# Tuning a helical minibinder against a Parasutterella Fic protein

The target was a Fic family protein from Parasutterella, or possibly one domain of it.

Target sequence: MKKWCYEVNEKRNELLKSGDIYDKYLFTFESHLDLLTIHPWVDGNGRTSRLVMNQLQFELGLIPAKILKEDIAEYIDALIKAREGHDPSVFSSFMMALHIRNLQAEITEFKKSQEVSEDKTIFS

The binder was a 67-residue miniprotein with two helices joined by a loop.

Starting binder: MLTLEEVEELLKEFMEQFKEIKKERPKIKNPEDKKKIEKLFRRLKEILIVLESLYKELKKEEEEEED

Predicted starting complex, target first:
Amino acid sequence: MKKWCYEVNEKRNELLKSGDIYDKYLFTFESHLDLLTIHPWVDGNGRTSRLVMNQLQFELGLIPAKILKEDIAEYIDALIKAREGHDPSVFSSFMMALHIRNLQAEITEFKKSQEVSEDKTIFS
Amino acid sequence: MLTLEEVEELLKEFMEQFKEIKKERPKIKNPEDKKKIEKLFRRLKEILIVLESLYKELKKEEEEEED
């Protein structure tokens, strides 16, 4: 645990100086997987570990990647596959796709909220 | 796992959303909605960068497989 914290903090500081947005997200998803591998008992479904990941994302200047209740089953499946296959990219690719999908949903919900407010959407 | 074709489609979709939101931002009068659209606009810029990086990565992999 303390080793994980020290290594993550050192990499965060490095990425703040020179990392691009893609590398920053990739780092946060891989660090999350590493934490859950070290402490699989944290809260049964990784809720506390996800809060830690979101704080790291915030510190890196990123918009935090959220995992919604309906996505939990896919998230757990991706974690298991990445660990059992010894391939972290399975998890980081899932998290990238999920973060993108959530943006699509947010845009749709915002446009829908504008339709309720007016006769004609401003996004039509 | 996203394919190269899927990333190309997402780039097109989000570029259209980016252009639309950029055009509509100054028309939003409600302060709460202004905050929401500014956050969406920042997130759109971020995701376009992510998708471009992912496209480049997947394109390199495709070229290596052809060799």
């Amino acid at each position: 645990m303390k080793k994980w914290c020290y290594e993550v903090n050192e990499k965060r500081n490095e990425l703040l100086k020179s990392g691009d947005i893609y590398d920053k997200y990739l780092f946060t998803f891989e660090s999350h997987l590493d934490l859950l591998t070290i402490h699989p008992w944290v809260d049964g479904n990784g809720r506390t570990s996800r809060l830690v990941m979101n704080q790291l994302q915030f510190e890196l200047g990123l918009i935090p990647a959220k995992i919604l209740k309906e996505d939990i089953a896919e998230y757990i499946d991706a974690l298991i596959k990445a660990r059992e296959g010894h391939d972290p990219s399975v998890f980081s690719s899932f998290m990238m796709a999920l973060h993108i999908r959530n943006l699509q949903a947010e845009i749709t919900e915002f446009k829908k909220s504008q339709e309720v407010s007016e006769d004609k959407t401003i996004f039509s | 796992m996203l394919t190269l074709e899927e990333v190309e489609e997402l780039l097109k979709e989000f570029m259209e959303q980016f252009k639309e939101i950029k055009k509509e931002r100054p028309k939003i009068k409600n302060p709460e909605d202004k905050k929401k659209i500014e956050k969406l606009f920042r997130r759109l810029k971020e995701i376009l960068i992510v998708l471009e990086s992912l496209y480049k990565e997947l394109k390199k992999e495709e070229e290596e497989e052809e060799d």

The site on the target was mostly helical. It ran from Ile21, Tyr22 and Tyr25, past a loop bearing Ile63, and along a stretch that included Met96, Ile100, Leu103, Ile107, Phe110 and Lys111.

All structures and binding effects here were computed, not measured. A script chose the mutations, and each variant was built from and compared with the best design so far, called the parent.

## Isoleucine 21 to phenylalanine

Grafting this mutation onto the starting binder improved its predicted grip on the target. The binder's Ile21, in the first helix, had only grazed target Ile107 and Phe123, whereas phenylalanine settled against both. The larger ring probably filled hydrophobic space that isoleucine could hardly reach. Although binder Ile47 lost touch with target His99, this variant became the parent.

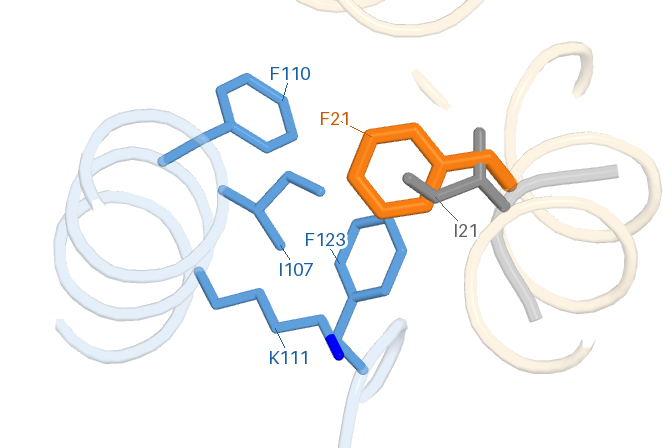
Isoleucine 21 to phenylalanine, with the old side chain in gray, the new one in orange, and target Ile107, Phe110, Lys111 and Phe123 in blue. Here and below, any dashes link polar atoms that lie close in one sampled model; some don't hold up in repeat predictions, and the text doesn't count them.

## Glutamate 13 to alanine, phenylalanine 21 to leucine, leucine 51 to histidine

For this variant, predicted binding deteriorated sharply. It could not be placed reliably on the target, so only the old contacts offered clues. Glu13 had hydrogen-bonded to target Gln104, Phe21 had rested on target Ile107 and Phe123, and Leu51 had met target Ile100. Removing a polar group, shrinking the ring or putting histidine on a greasy surface could each have hurt. The parent stayed.

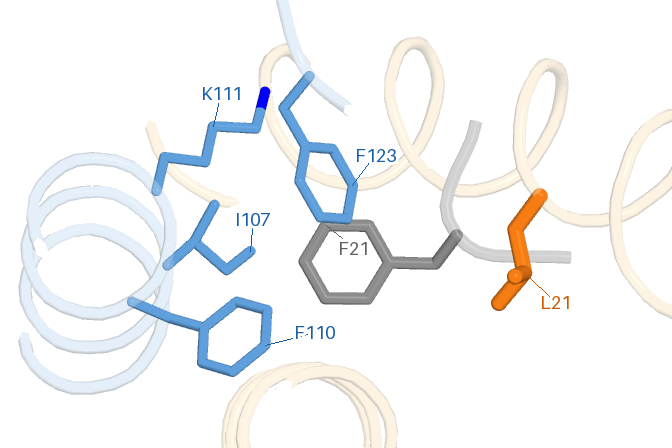
Phenylalanine 21 to leucine, laid onto the parent's pose beside target Ile107, Phe110, Lys111 and Phe123.

## Leucine 40 to valine, leucine 51 to proline, leucine 54 to phenylalanine

Here the mutations lowered predicted binding severely, and no trustworthy complex emerged. All three leucines sat in the second helix, with Leu40 against target Glu106 and Phe110, Leu51 against Ile100 and Leu54 against Tyr22. Proline breaks a helix's backbone hydrogen bonding, making it a natural suspect, though it was not tested alone. The variant was dropped.

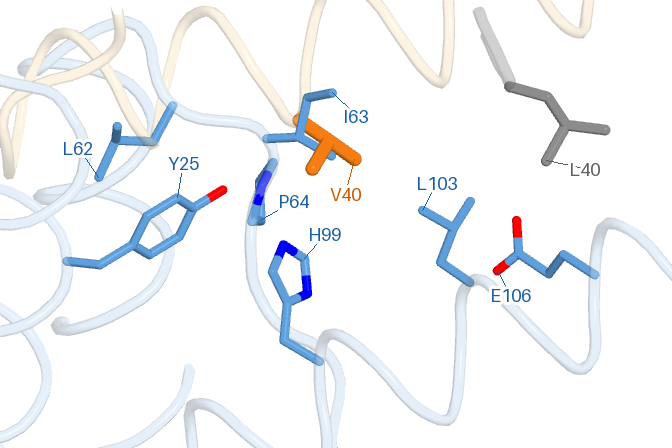
Leucine 40 to valine, laid onto the parent's pose, with target residues including Ile63, Leu103 and Glu106.

## Glutamine 17 to aspartate, arginine 43 to lysine, leucine 54 to methionine

Incorporating these mutations boosted predicted affinity. In the first helix, Asp17 turned glutamine's hydrogen bond with target Lys111 into a salt bridge and still touched Ile107. In the second, Lys43 gave up arginine's hydrogen bonds to target His99 but kept the salt bridge to Glu106 and the contacts with Ile63 and Leu103. Flexible Met54 reached beyond target Tyr22 to Met96 and Ile100.

Better charge pairing and wider hydrophobic coverage were both plausible explanations. All three mutations were carried forward.

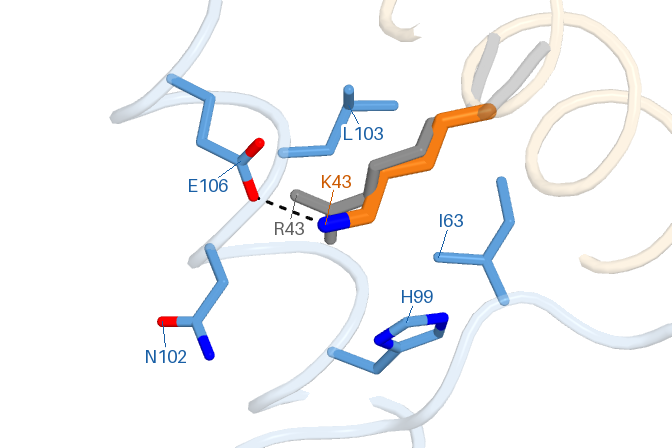
Arginine 43 to lysine, with target Ile63, His99, Asn102, Leu103 and Glu106.

## Lysine 39 to glutamate, glutamate 46 to methionine, isoleucine 47 to leucine

Adding this set to the parent loosened its modelled grip. Position 39 had no lasting contact with the target either way, and Leu47 met the same target residues as isoleucine: His99, Ile100 and Leu103. The clearest change was at position 46, where glutamate had hydrogen-bonded to target Tyr25 and the backbone of Ile63. Methionine lay against that pocket, including Leu62, but lost the bonds, which may explain the decline. The parent was kept.

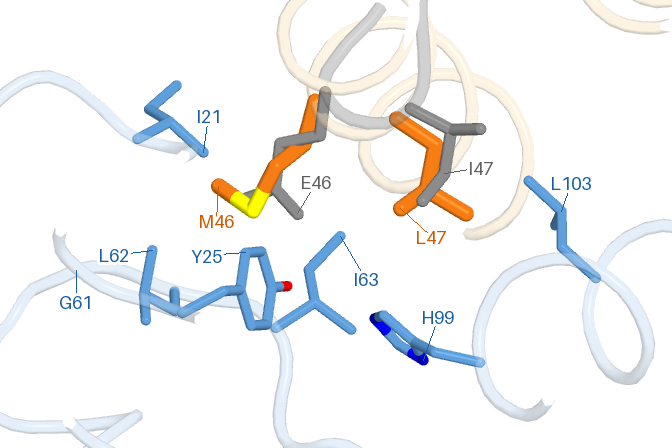
Glutamate 46 to methionine and isoleucine 47 to leucine, with target residues including Tyr25, Leu62, Ile63 and Leu103.

## Glutamate 20 to glycine, lysine 43 to valine, isoleucine 47 to valine

For this variant, computed binding fell steeply. Gly20 lost glutamate's salt bridge to target Lys111 and its contact with Phe123. Val43 kept hydrophobic contacts but could not pair with target Glu106. The shorter Val47 held on to target Leu103 while losing His99 and Ile100. Charge pairing and packing thus suffered together, and glycine may also have weakened the first helix. None of these was retained.

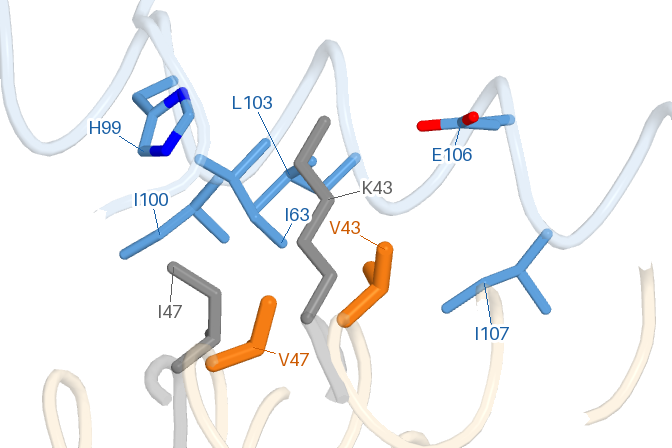
Lysine 43 to valine and isoleucine 47 to valine, with target residues including Ile100, Leu103, Glu106 and Ile107.

## Leucine 2 to valine, glutamate 24 to proline, methionine 54 to glycine

Here the changes greatly reduced predicted binding, leaving the binder's position uncertain. In the parent, Leu2 near the N-terminus had touched target Ala97, Glu24 had met Ile122 and Phe123, and Met54 had spanned Tyr22, Met96 and Ile100. Proline and glycine both tend to destabilize helices, so damage to the fold may have compounded the lost packing. The parent stood.

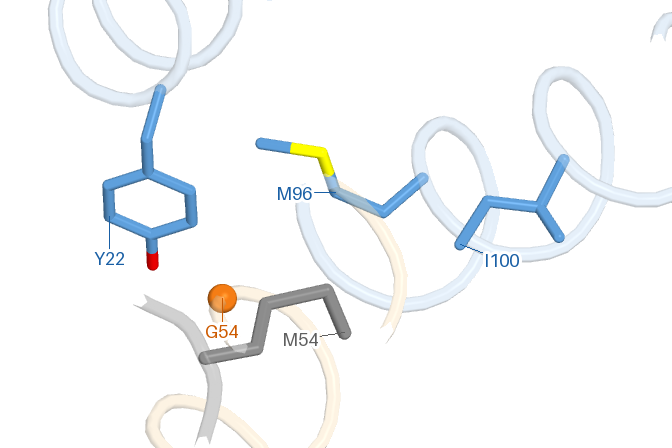
Methionine 54 to glycine, with target Tyr22, Met96 and Ile100.

## Phenylalanine 21 to leucine, isoleucine 37 to arginine, valine 50 to isoleucine

Introducing these mutations cut expected affinity heavily. The binder's Leu21 failed to hold the ring's contacts with target Ile107 and Phe123, consistent with that position needing more reach. In the second helix, Arg37 stayed on target Phe110 and added a salt bridge to Glu118. Ile50 kept target Tyr25 but traded Tyr22 and Met96 for Ile100. The new salt bridge evidently did not offset the other changes, and the variant was set aside.

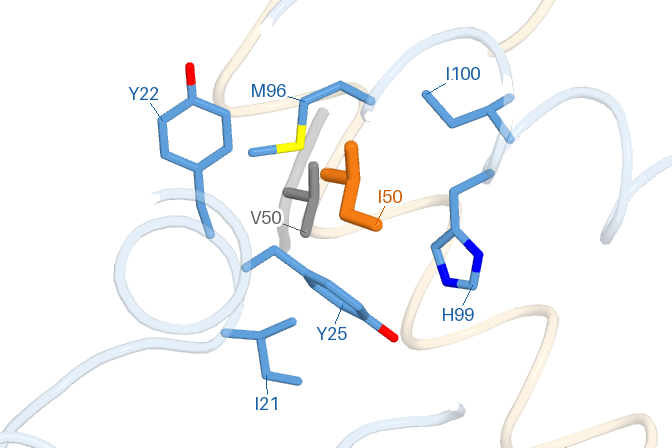
Valine 50 to isoleucine, with target residues including Tyr22, Tyr25, Met96 and Ile100.

## Leucine 2 to tryptophan, glutamate 13 to alanine, leucine 44 to glutamine

Grafting these onto the parent badly weakened its predicted grip, and no dependable binding arrangement was found. Bulky tryptophan replaced the leucine beside target Ala97, alanine again removed the group that bonded to target Gln104, and polar glutamine replaced a second-helix leucine resting on target Leu103. Their effects could not be separated, and the parent remained.

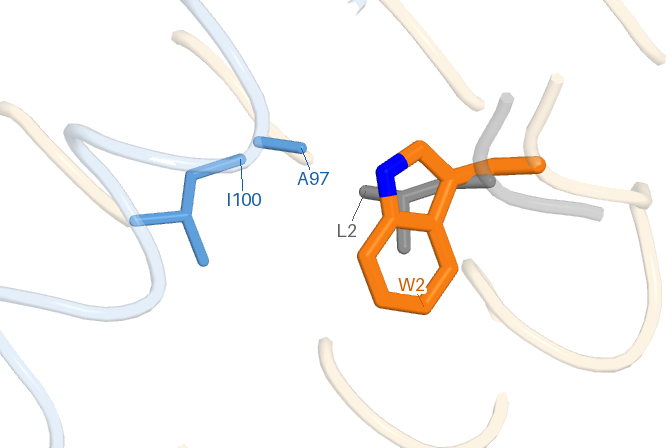
Leucine 2 to tryptophan, laid onto the parent's pose near target Ala97 and Ile100.

## Phenylalanine 14 to methionine, isoleucine 37 to tyrosine, isoleucine 47 to threonine

For this variant, modelled binding was much poorer. Phe14, in the first helix, had covered target Ile100, Leu103, Gln104 and Ile107, but methionine lost the isoleucines. Tyr37 kept the contact with target Phe110. Thr47 lost target His99 and brought a hydroxyl toward Ile100 and Leu103. Thinner, more polar coverage of this hydrophobic center was a likely cause. The mutations were discarded.

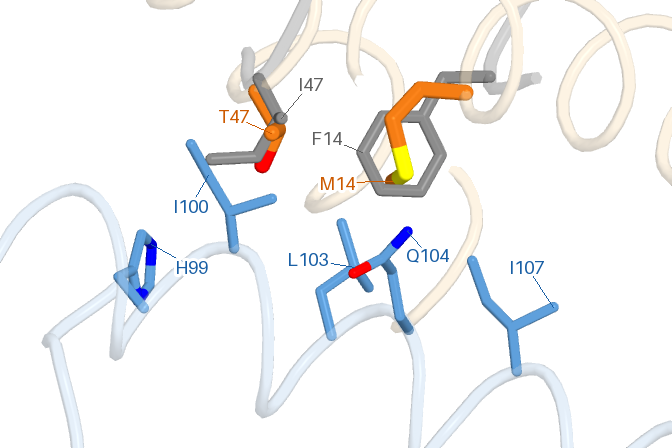
Phenylalanine 14 to methionine and isoleucine 47 to threonine, with target His99, Ile100, Leu103, Gln104 and Ile107.

## Leucine 51 to glutamine

Here a single mutation lowered predicted binding drastically, and no credible complex was obtained. Leu51 had lain against target Ile100, a poor partner for a polar amide. It may also have helped hold the binder's helices together. The result suggested that histidine and proline at this position had contributed to the earlier losses. Leucine stayed.

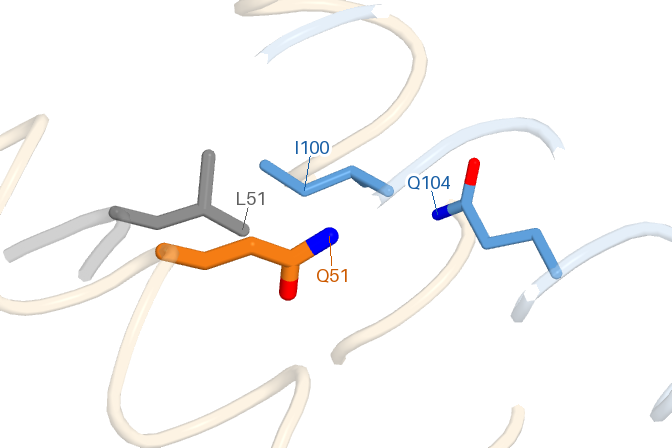
Leucine 51 to glutamine, with target Ile100 and Gln104.

## Glutamate 24 to asparagine

Incorporating asparagine left predicted affinity about the same. Sitting late in the first helix, it kept glutamate's contacts with target Ile122 and Phe123 and added a hydrogen bond to the Ile122 backbone. A bond near the target's chain end, where water competes for it, may be worth little. The mutation was not adopted.

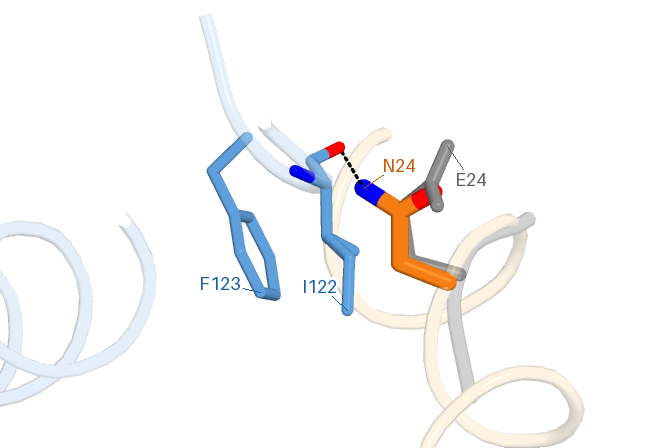
Glutamate 24 to asparagine, with target Ile122 and Phe123.

## Glutamate 24 to leucine, leucine 44 to isoleucine, isoleucine 49 to threonine

Adding this trio to the parent tightened its predicted grip. Leu24 left target Ile122 and Phe123 and only brushed Phe110 and Gln114. Ile44 switched from target Leu103 to Ile107, while Thr49 kept the contact with target Ile21.

Elsewhere, binder Phe21 gained contacts with target Phe110 and Lys111, and binder Asp33 with Phe110, while Leu2 and Leu51 slipped away from their target partners. A better fit around target Ile107 and Phe110 may have driven the gain, though no single mutation could be credited. This variant became the parent.

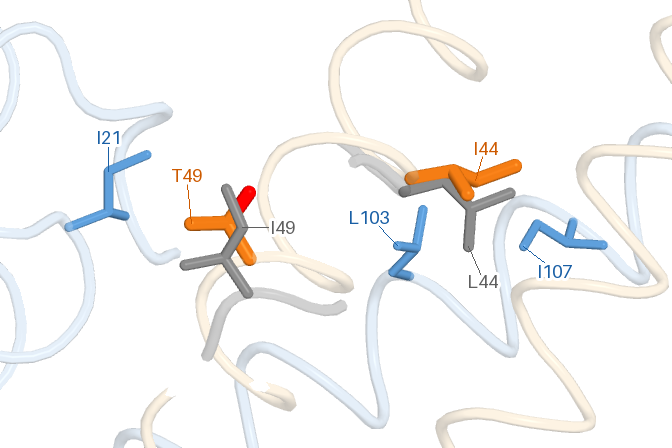
Leucine 44 to isoleucine and isoleucine 49 to threonine, with target Ile21, Leu103 and Ile107.

## Phenylalanine 18 to glutamate

For the Glu18 variant, computed binding remained essentially unchanged. Neither side chain at this first-helix position engaged the target consistently, which probably explained why so large a chemical change was tolerated. The parent kept Phe18.

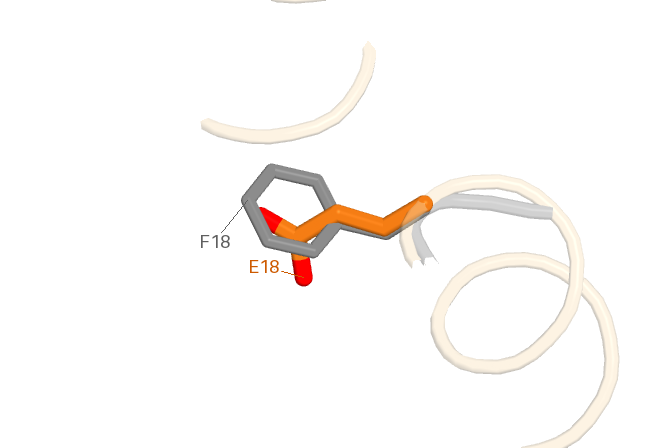
Phenylalanine 18 to glutamate, with no target residue near enough to be drawn.

## Glutamate 46 to methionine, isoleucine 47 to leucine, glutamate 61 to alanine

Here the mutations lowered predicted binding. Position 61, late in the second helix, stayed clear of the target, and Leu47 preserved the contacts with target Ile100 and Leu103. Met46 again gained target Leu62 while losing the hydrogen bonds to Tyr25 and the Ile63 backbone. A second decline with Met46 and Leu47 implicated that pair, most plausibly through the missing bonds. The parent was retained.

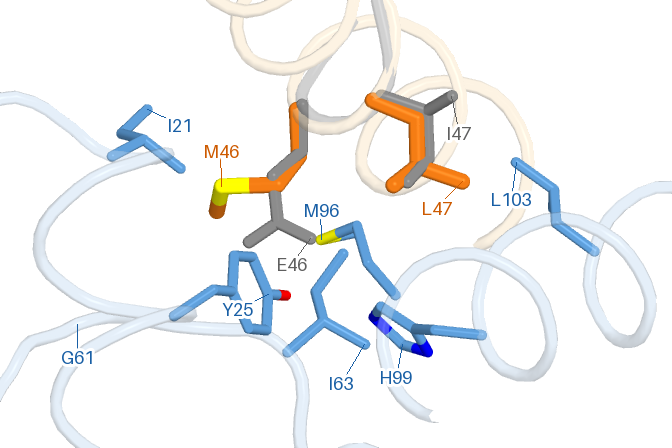
Glutamate 46 to methionine and isoleucine 47 to leucine, with target residues including Ile21, Tyr25, Ile63 and Leu103.

## Leucine 10 to isoleucine, isoleucine 28 to leucine, aspartate 33 to threonine

Introducing these changes reduced expected affinity greatly, and the binder moved to a different position. Leu10 in the first helix had touched target Ile100. Ile28 in the loop and Asp33 in the second helix had both met target Phe110, with Asp33 also bonding to Gln114. None of the replacements held a target contact. Even swaps between leucine and isoleucine alter branching and can disturb a close fit, though the cause here was unresolved. The variant was rejected.

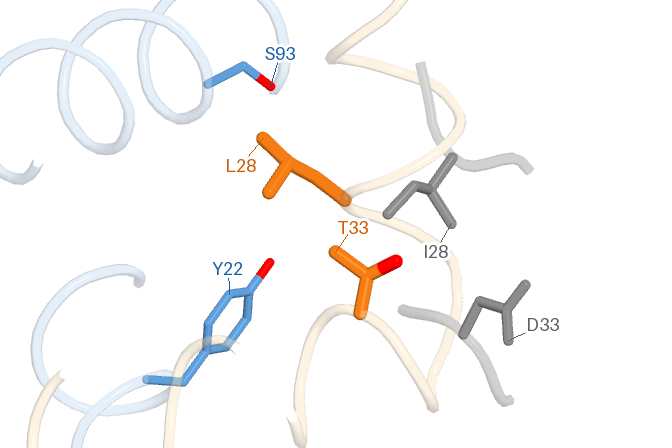
Isoleucine 28 to leucine and aspartate 33 to threonine, with the parent laid onto the new pose and target Tyr22 and Ser93 drawn.

## Arginine 42 to tyrosine, lysine 43 to leucine, glutamate 46 to isoleucine

Grafting these onto the parent loosened its modelled grip substantially. All three second-helix positions still touched target Ile63. However, Leu43 lost the salt bridge to target Glu106, and Ile46 lost the hydrogen bonds to Tyr25 and the Ile63 backbone. Hydrophobic contact apparently could not replace the polar pairing here, and the parent was kept.

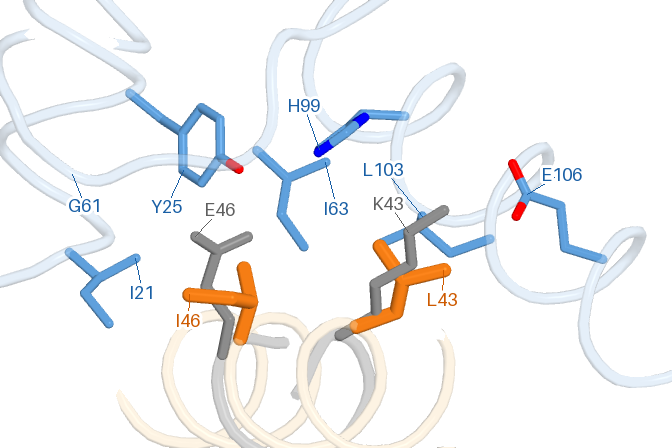
Glutamate 46 to isoleucine and lysine 43 to leucine, with target residues including Tyr25, Ile63, Leu103 and Glu106.

## What this target wants from a binder

The best design carried Asp17, Phe21, Leu24, Lys43, Ile44, Thr49 and Met54. It was predicted to bind far better than the start, with a confidently modelled interface.

Final binder: MLTLEEVEELLKEFMEDFKEFKKLRPKIKNPEDKKKIEKLFRKIKEILTVLESMYKELKKEEEEEED

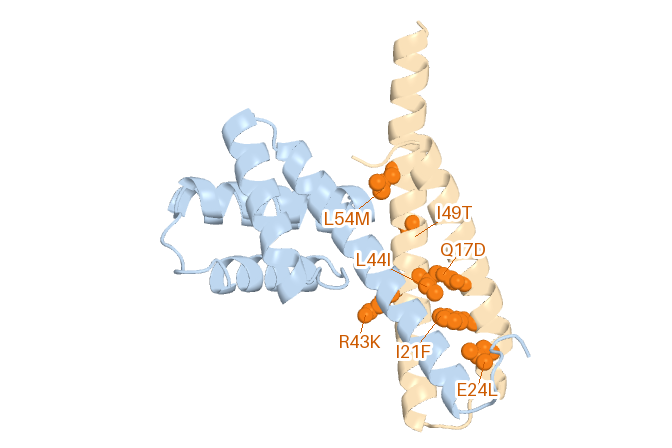
The final complex, with the target in pale blue, the binder in pale orange and the side chains that differ from the start as orange spheres.

The predictions favored hydrophobic coverage of target Ile100, Leu103, Ile107 and Phe110, supplied by binder Phe14 and Phe21 with aliphatic residues at 10, 28, 37, 40, 44 and 47. Binder Val50 and Met54 covered the patch around target Tyr22. The clearest single-mutation evidence was for an aromatic ring at 21 and against a polar residue at 51, although Leu51 no longer touched the target in the final model.

Around that core, the predictions favored matched polar groups, on evidence from combined mutations. Binder Asp17 and Glu20 paired with target Lys111, Lys43 with Glu106, Glu13 with Gln104, and Asp33 with Gln114. Binder Glu46 bonded to target Tyr25 and the Ile63 backbone.

Binder positions 18 and 24 tolerated some change. The predictions argued against making 43 or 46 hydrophobic, putting smaller or polar side chains in the hydrophobic center, and placing proline or glycine in the helices.